Mutations in a minibinder against an ESX-1 secretion-associated protein

The target is an ESX-1 secretion-associated protein from Amycolatopsis.

Target sequence: MSDGNFTNPFGTAAAGSGFEVYPQALRAATDDVFAARDKVLKFGQEDLAQVVLRDADVGMLGARAGVVEEFTEAIAHIRDKTAKGATQLEQFAEALDKAADYYETQDEADFKRLRDLEKGMG

Starting binder sequence: DKDFFEILSEGIASGKLQEALVDYFAKELRKAFQKYISKQESPEDKREIEEEQRRIISRLRKRFLGN

Predicted starting complex, target first:
């Protein structure tokens, strides 16, 4: 569901906890995002690499006329998407990790300031 | 319609990332099959290709999701 405001790919989970941000919650979210990146890479690099469509897999007319080519192109497209999506997840996880570093090195005044800014969201 | 990163984020948030990936894969494969099926004139050829589509997608879902 994209209501238009702050369509953050992880916004539902993060937005719900934006009121009280703790470094350990950011670290846990970071770990979850890295685990997801690994799954996306495995899917694109390993799982889809095992999907080889040949004439015997599709039957007579479709395999010989062009379905194998369309299928191969679709697989290549999805592998490209998963590689790019994994990169985006990694960049997002790195940003979360840096945010956690920041809060761990800041005193309670900075944490209190963040709470004050997010308090208006309700 | 949805951006792929949105699909990933929804899968992560729901705890069903693997299912989201396989569903996206199946959706893209159906598009490829439907593009070709739409070019066929023979109803028998259409049914044959649709059956192969179903077999392939079902096999992939079992392989990657276990169902």

Every structure and outcome here is a computed prediction, with nothing measured in the laboratory.

The first design makes the mutation F4N in the binder's first helix and is predicted to bind far worse than the start, which remains the running best. F4 rests against target K81, T82 and G85, whereas the asparagine variant cannot be placed reliably. A small polar amide probably cannot replace a ring covering the flat surface at a glycine.

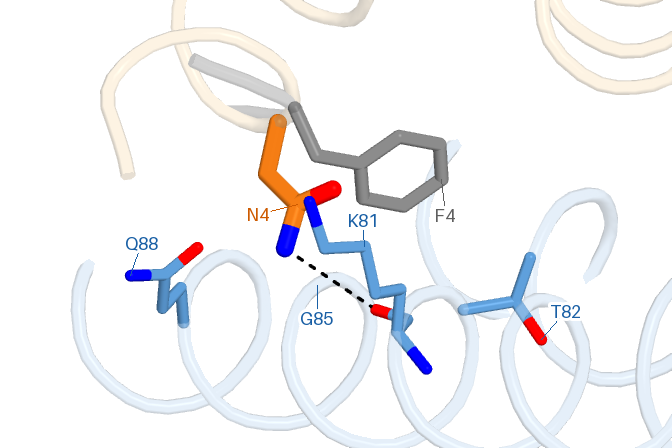
F4N beside target K81, T82, G85 and Q88, with the old side chain gray, the new one orange and target residues blue. Dashes in these pictures mark polar contacts in a single prediction; only those that persist from model to model count as bonds in the text.

In the second helix, L17F is predicted to impair binding severely. The leucine fits against target A36 and K39, but phenylalanine leaves the binder's placement uncertain. The rigid ring may be too large for this space.

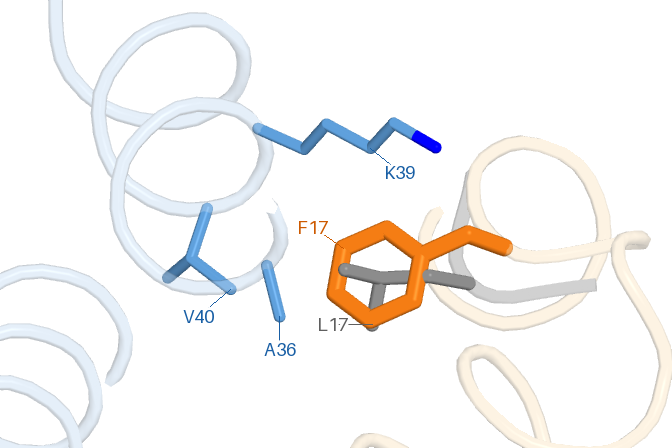
L17F with target A36, K39 and V40.

The design carrying K35W, further along that helix, is a poorer predicted binder. Both side chains lie against target E70, but only lysine forms a salt bridge with it. Losing that charge pair is the likely cost.

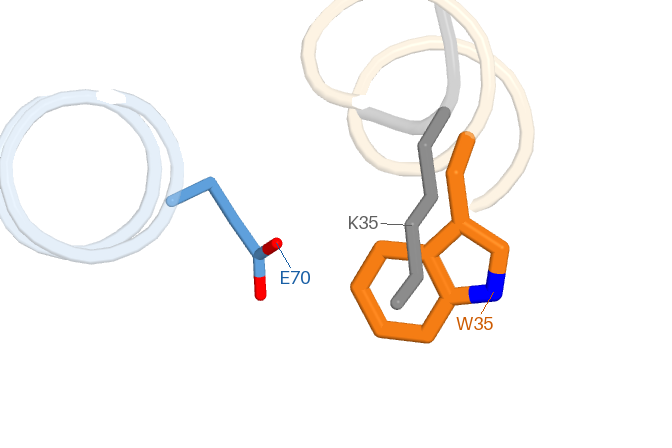
K35W beside target E70.

Next door, Y36W leaves predicted binding about the same. Tyrosine contacts target A65 and V67; tryptophan keeps only V67, while binder K39 gains a salt bridge to target E70. The larger ring seems to offer no advantage, and a mutation that merely ties is not carried forward.

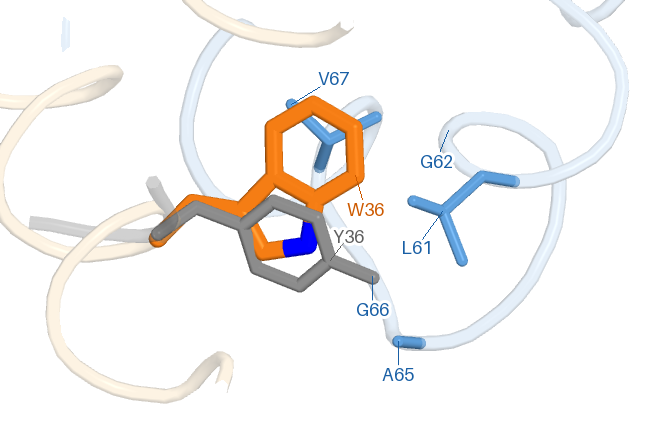
Y36W with target L61, G62, A65, G66 and V67.

With F5I in the first helix, the design is predicted to bind worse. Phenylalanine spans target Q88 and L89, but isoleucine reaches only Q88. Hydrophobicity alone appears insufficient here without the ring's reach.

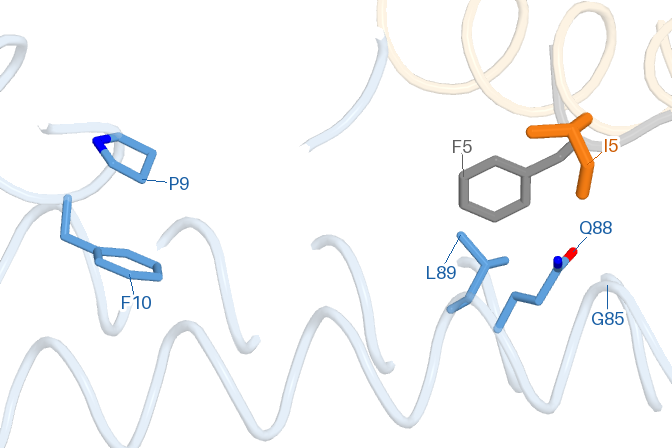
F5I with target P9, F10, G85, Q88 and L89.

I12A, in the same helix, makes little difference to predicted binding. Isoleucine sits against target A36 and L89, while alanine only grazes A36, so this packing appears dispensable.

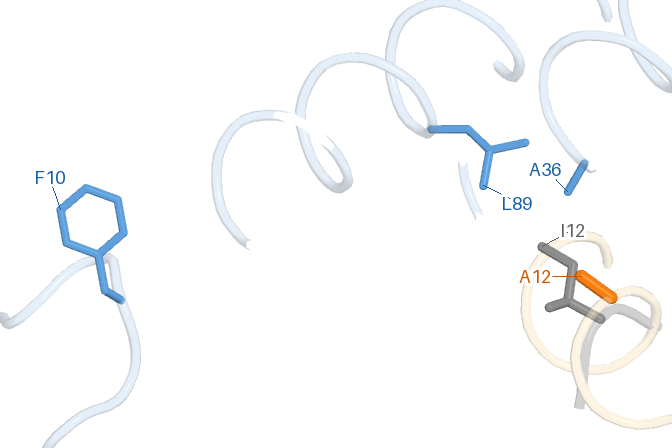
I12A beside target F10, A36 and L89.

The second-helix mutation L17M gives a comparable predicted binder. Methionine keeps target A36 and K39 and adds V40. Elsewhere, binder Q18 gains a hydrogen bond to target D47, and binder F5 loses target L89. A flexible chain may adapt to a space that phenylalanine cannot fit.

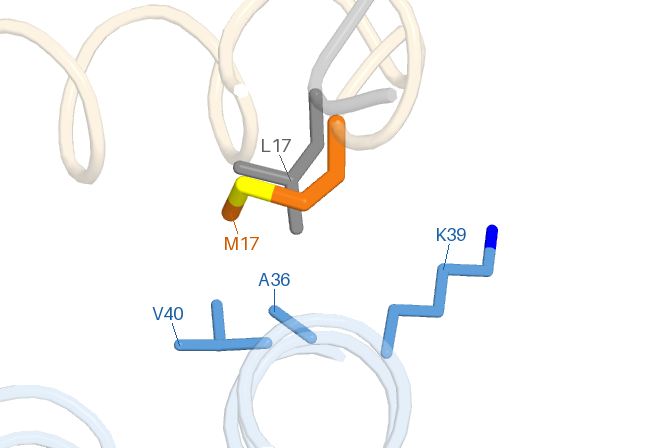
L17M with target A36, K39 and V40.

E10R reverses a charge on the first helix, and predicted binding holds steady. Neither side chain makes lasting contact with the target, which may explain the tolerance. Binder I12 and I49 pick up target P9 and L61, respectively, without evident benefit.

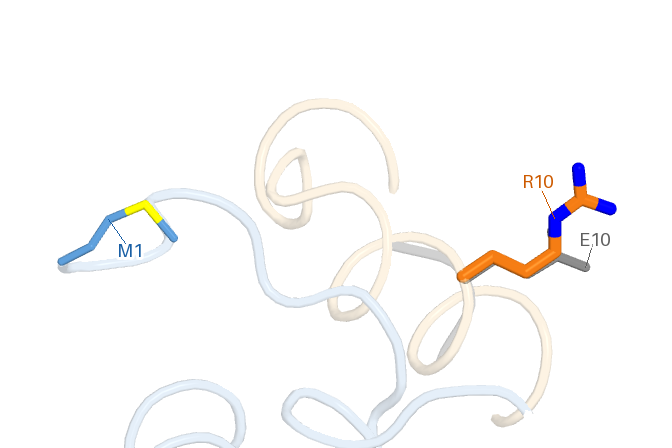
E10R shown with target M1.

In the third helix, R63K is predicted to bind about as well as the running best. Arginine donates a hydrogen bond to target Q50, which the shorter lysine only brushes. That bond apparently contributes little, perhaps because water can replace it.

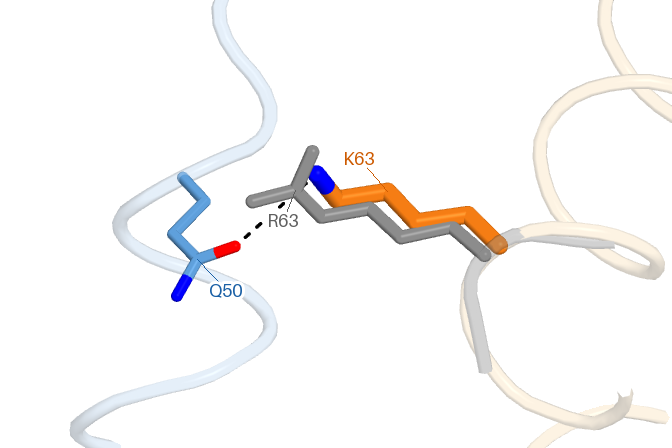
R63K beside target Q50.

E48K, also in the third helix, has no clear effect on predicted binding. Glutamate has no stable target partner, whereas lysine settles against target L61, as does binder I49. Added contact at this leucine seems insufficient by itself.

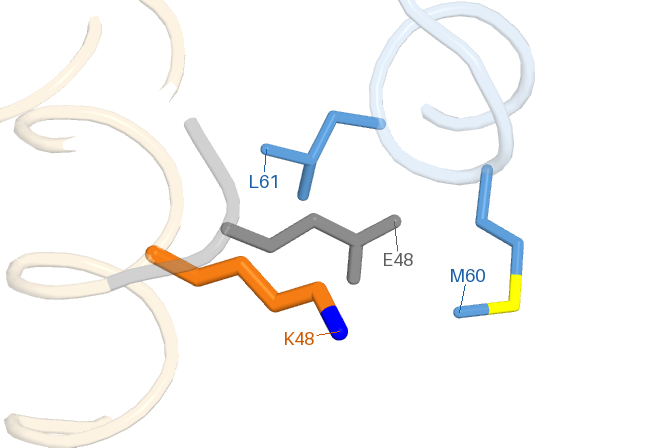
E48K with target M60 and L61.

The design with R59V, in the same helix, is neither a better nor a poorer predicted binder. Arginine skims target D57, and valine makes no persistent contact, suggesting a peripheral position. Binder K39 gains a salt bridge to target E70, while binder E52 loses target V58.

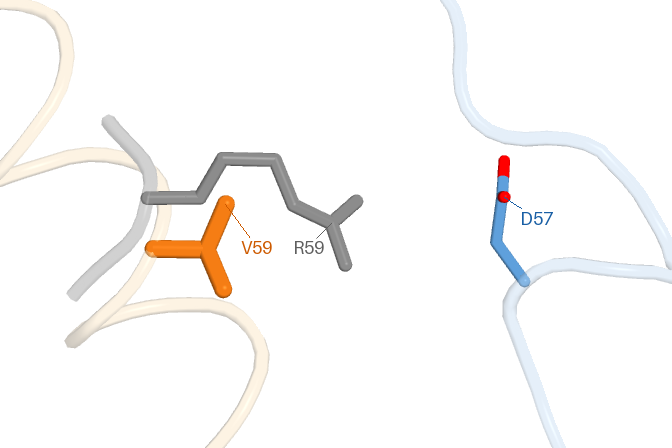
R59V shown with target D57.

Near the beginning of the third helix, D45W is predicted to impair binding. Aspartate lies against target L61, while tryptophan meets target R64 instead. The bulky ring may fit poorly beside L61, although the contacts alone do not settle the cause.

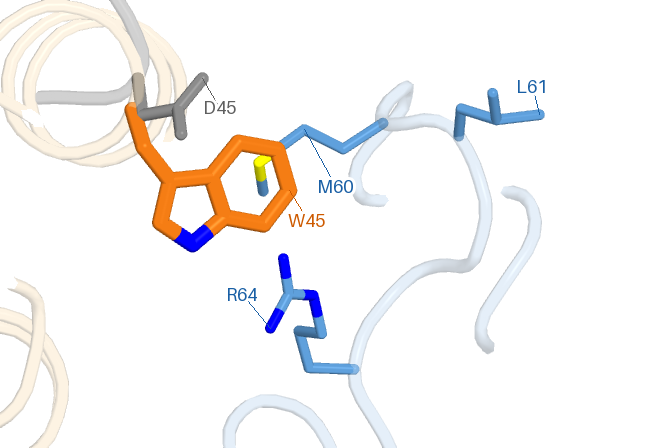
D45W with target M60, L61 and R64.

Back in the first helix, F4T makes a far poorer predicted binder than the start, which is still the running best. Without the phenylalanine over target K81, T82 and G85, no dependable arrangement of the complex emerges. Threonine and asparagine fare alike, which points to a need for a broad nonpolar face.

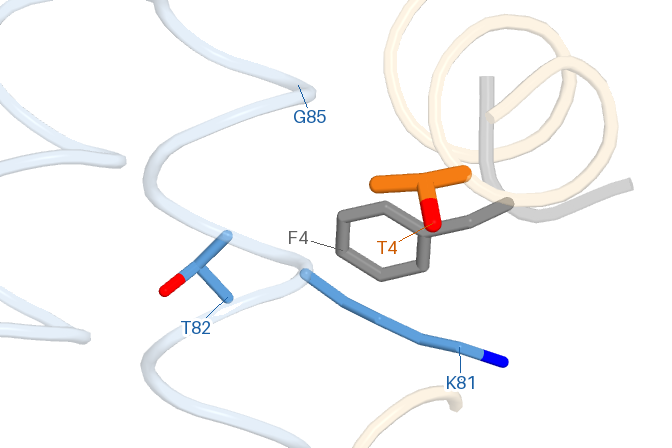
F4T beside target K81, T82 and G85.

F25A, in the middle of the second helix, is predicted to improve binding greatly, and this design becomes the running best. Phenylalanine contacts target F43, L48, V51, I75 and I78, of which alanine keeps F43 and I78. Binder L29 now reaches target I75 and binder K39 forms a salt bridge with target E70, while binder L60 loses target V51. The ring may overfill this hydrophobic patch, so that removing it lets the helix seat more comfortably. A residue can touch many neighbors and still fit badly.

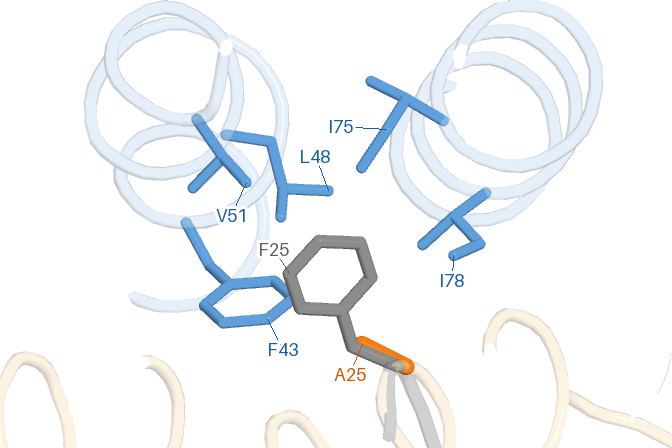
F25A with target F43, L48, V51, I75 and I78.

Added to F25A, the first-helix mutation S9L leaves predicted binding essentially unchanged and is not kept. Serine has no regular partner, whereas leucine reaches target F92. Binder F5 also gains F92, and binder Y24 and E48 meet target K81 and L61, respectively. Why this extra packing brings no benefit is unclear.

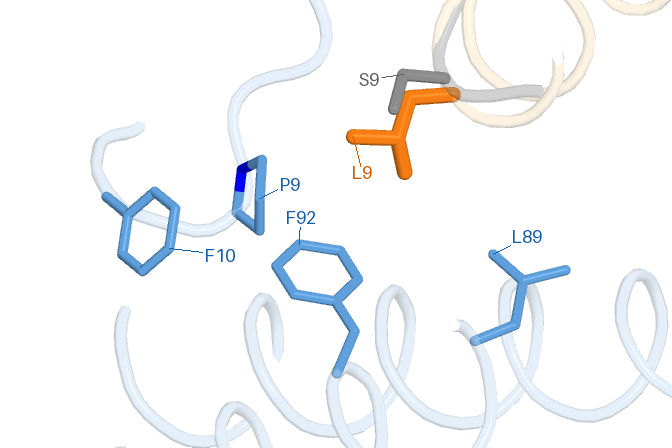
S9L with target P9, F10, L89 and F92.

I12A, now combined with F25A, is predicted to bind much like the running best and is again set aside. Packing against target A36 and L89 gives way to glancing contact with target F10 and A36. The isoleucine thus seems optional in both backgrounds.

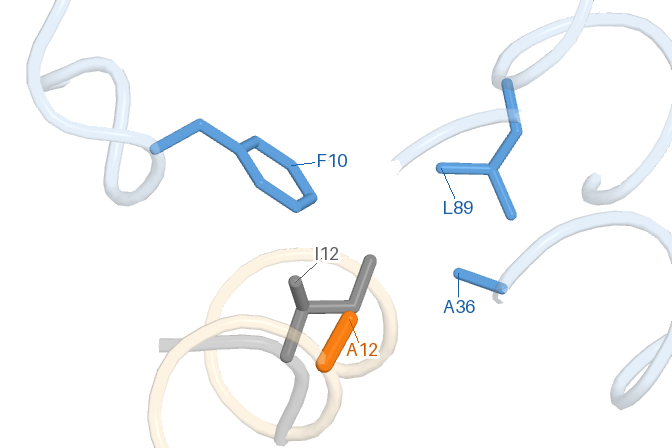
I12A shown with target F10, A36 and L89.

Late in the second helix, Y36V yields a better predicted binder and joins F25A in the running best. In this background tyrosine contacts only target V67, while valine nestles against A65, V67 and E70. Binder E48 gains target L61, and binder K39 loses its salt bridge to target E70. Since tryptophan makes no difference in the starting background, large rings appear tolerated, but a compact nonpolar side chain probably fits this surface more closely.

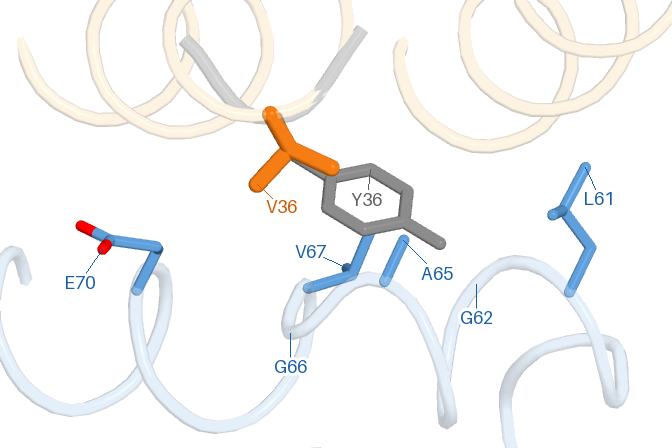
Y36V with target L61, G62, A65, G66, V67 and E70.

The best design overall carries F25A and Y36V. It has a confidently modelled interface and is predicted to bind far better than the start.

Final binder sequence: DKDFFEILSEGIASGKLQEALVDYAAKELRKAFQKVISKQESPEDKREIEEEQRRIISRLRKRFLGN

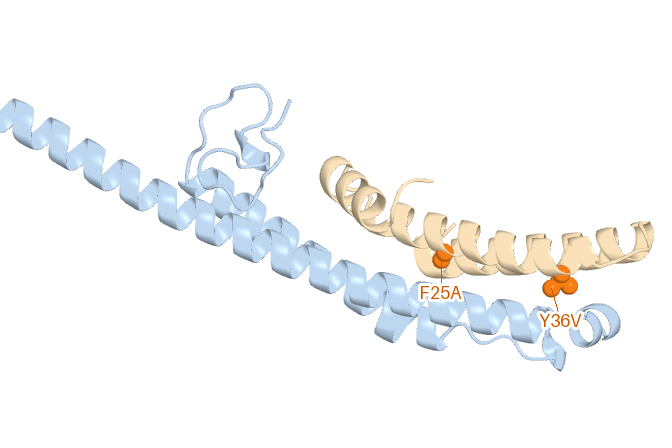
The final complex, with the target pale blue, the binder pale orange and the side chains changed by F25A and Y36V as orange spheres.

Against this target, the predictions favor a largely hydrophobic binding face with side chains sized to each site. On the first helix they favor phenylalanine at position 4, over target K81, T82 and G85, and at position 5, across target Q88 and L89. On the second they favor leucine or methionine at 17, alanine at 25 against target F43 and I78, lysine at 35 to pair with target E70, and compact valine at 36 beside target A65 and V67. Binder L8, L21, L29, F33, I56 and F64 extend the modelled nonpolar interface, although no mutation tests them.

The changes to avoid, by these predictions, are small polar residues at binder position 4, isoleucine in place of the ring at 5, phenylalanine at 17 or 25, and tryptophan at 35 or 45. Positions 9, 10, 12, 48, 59 and 63 tolerate the substitutions tried. Added contacts alone are a poor guide to predicted binding, and both gains come from making a second-helix side chain smaller.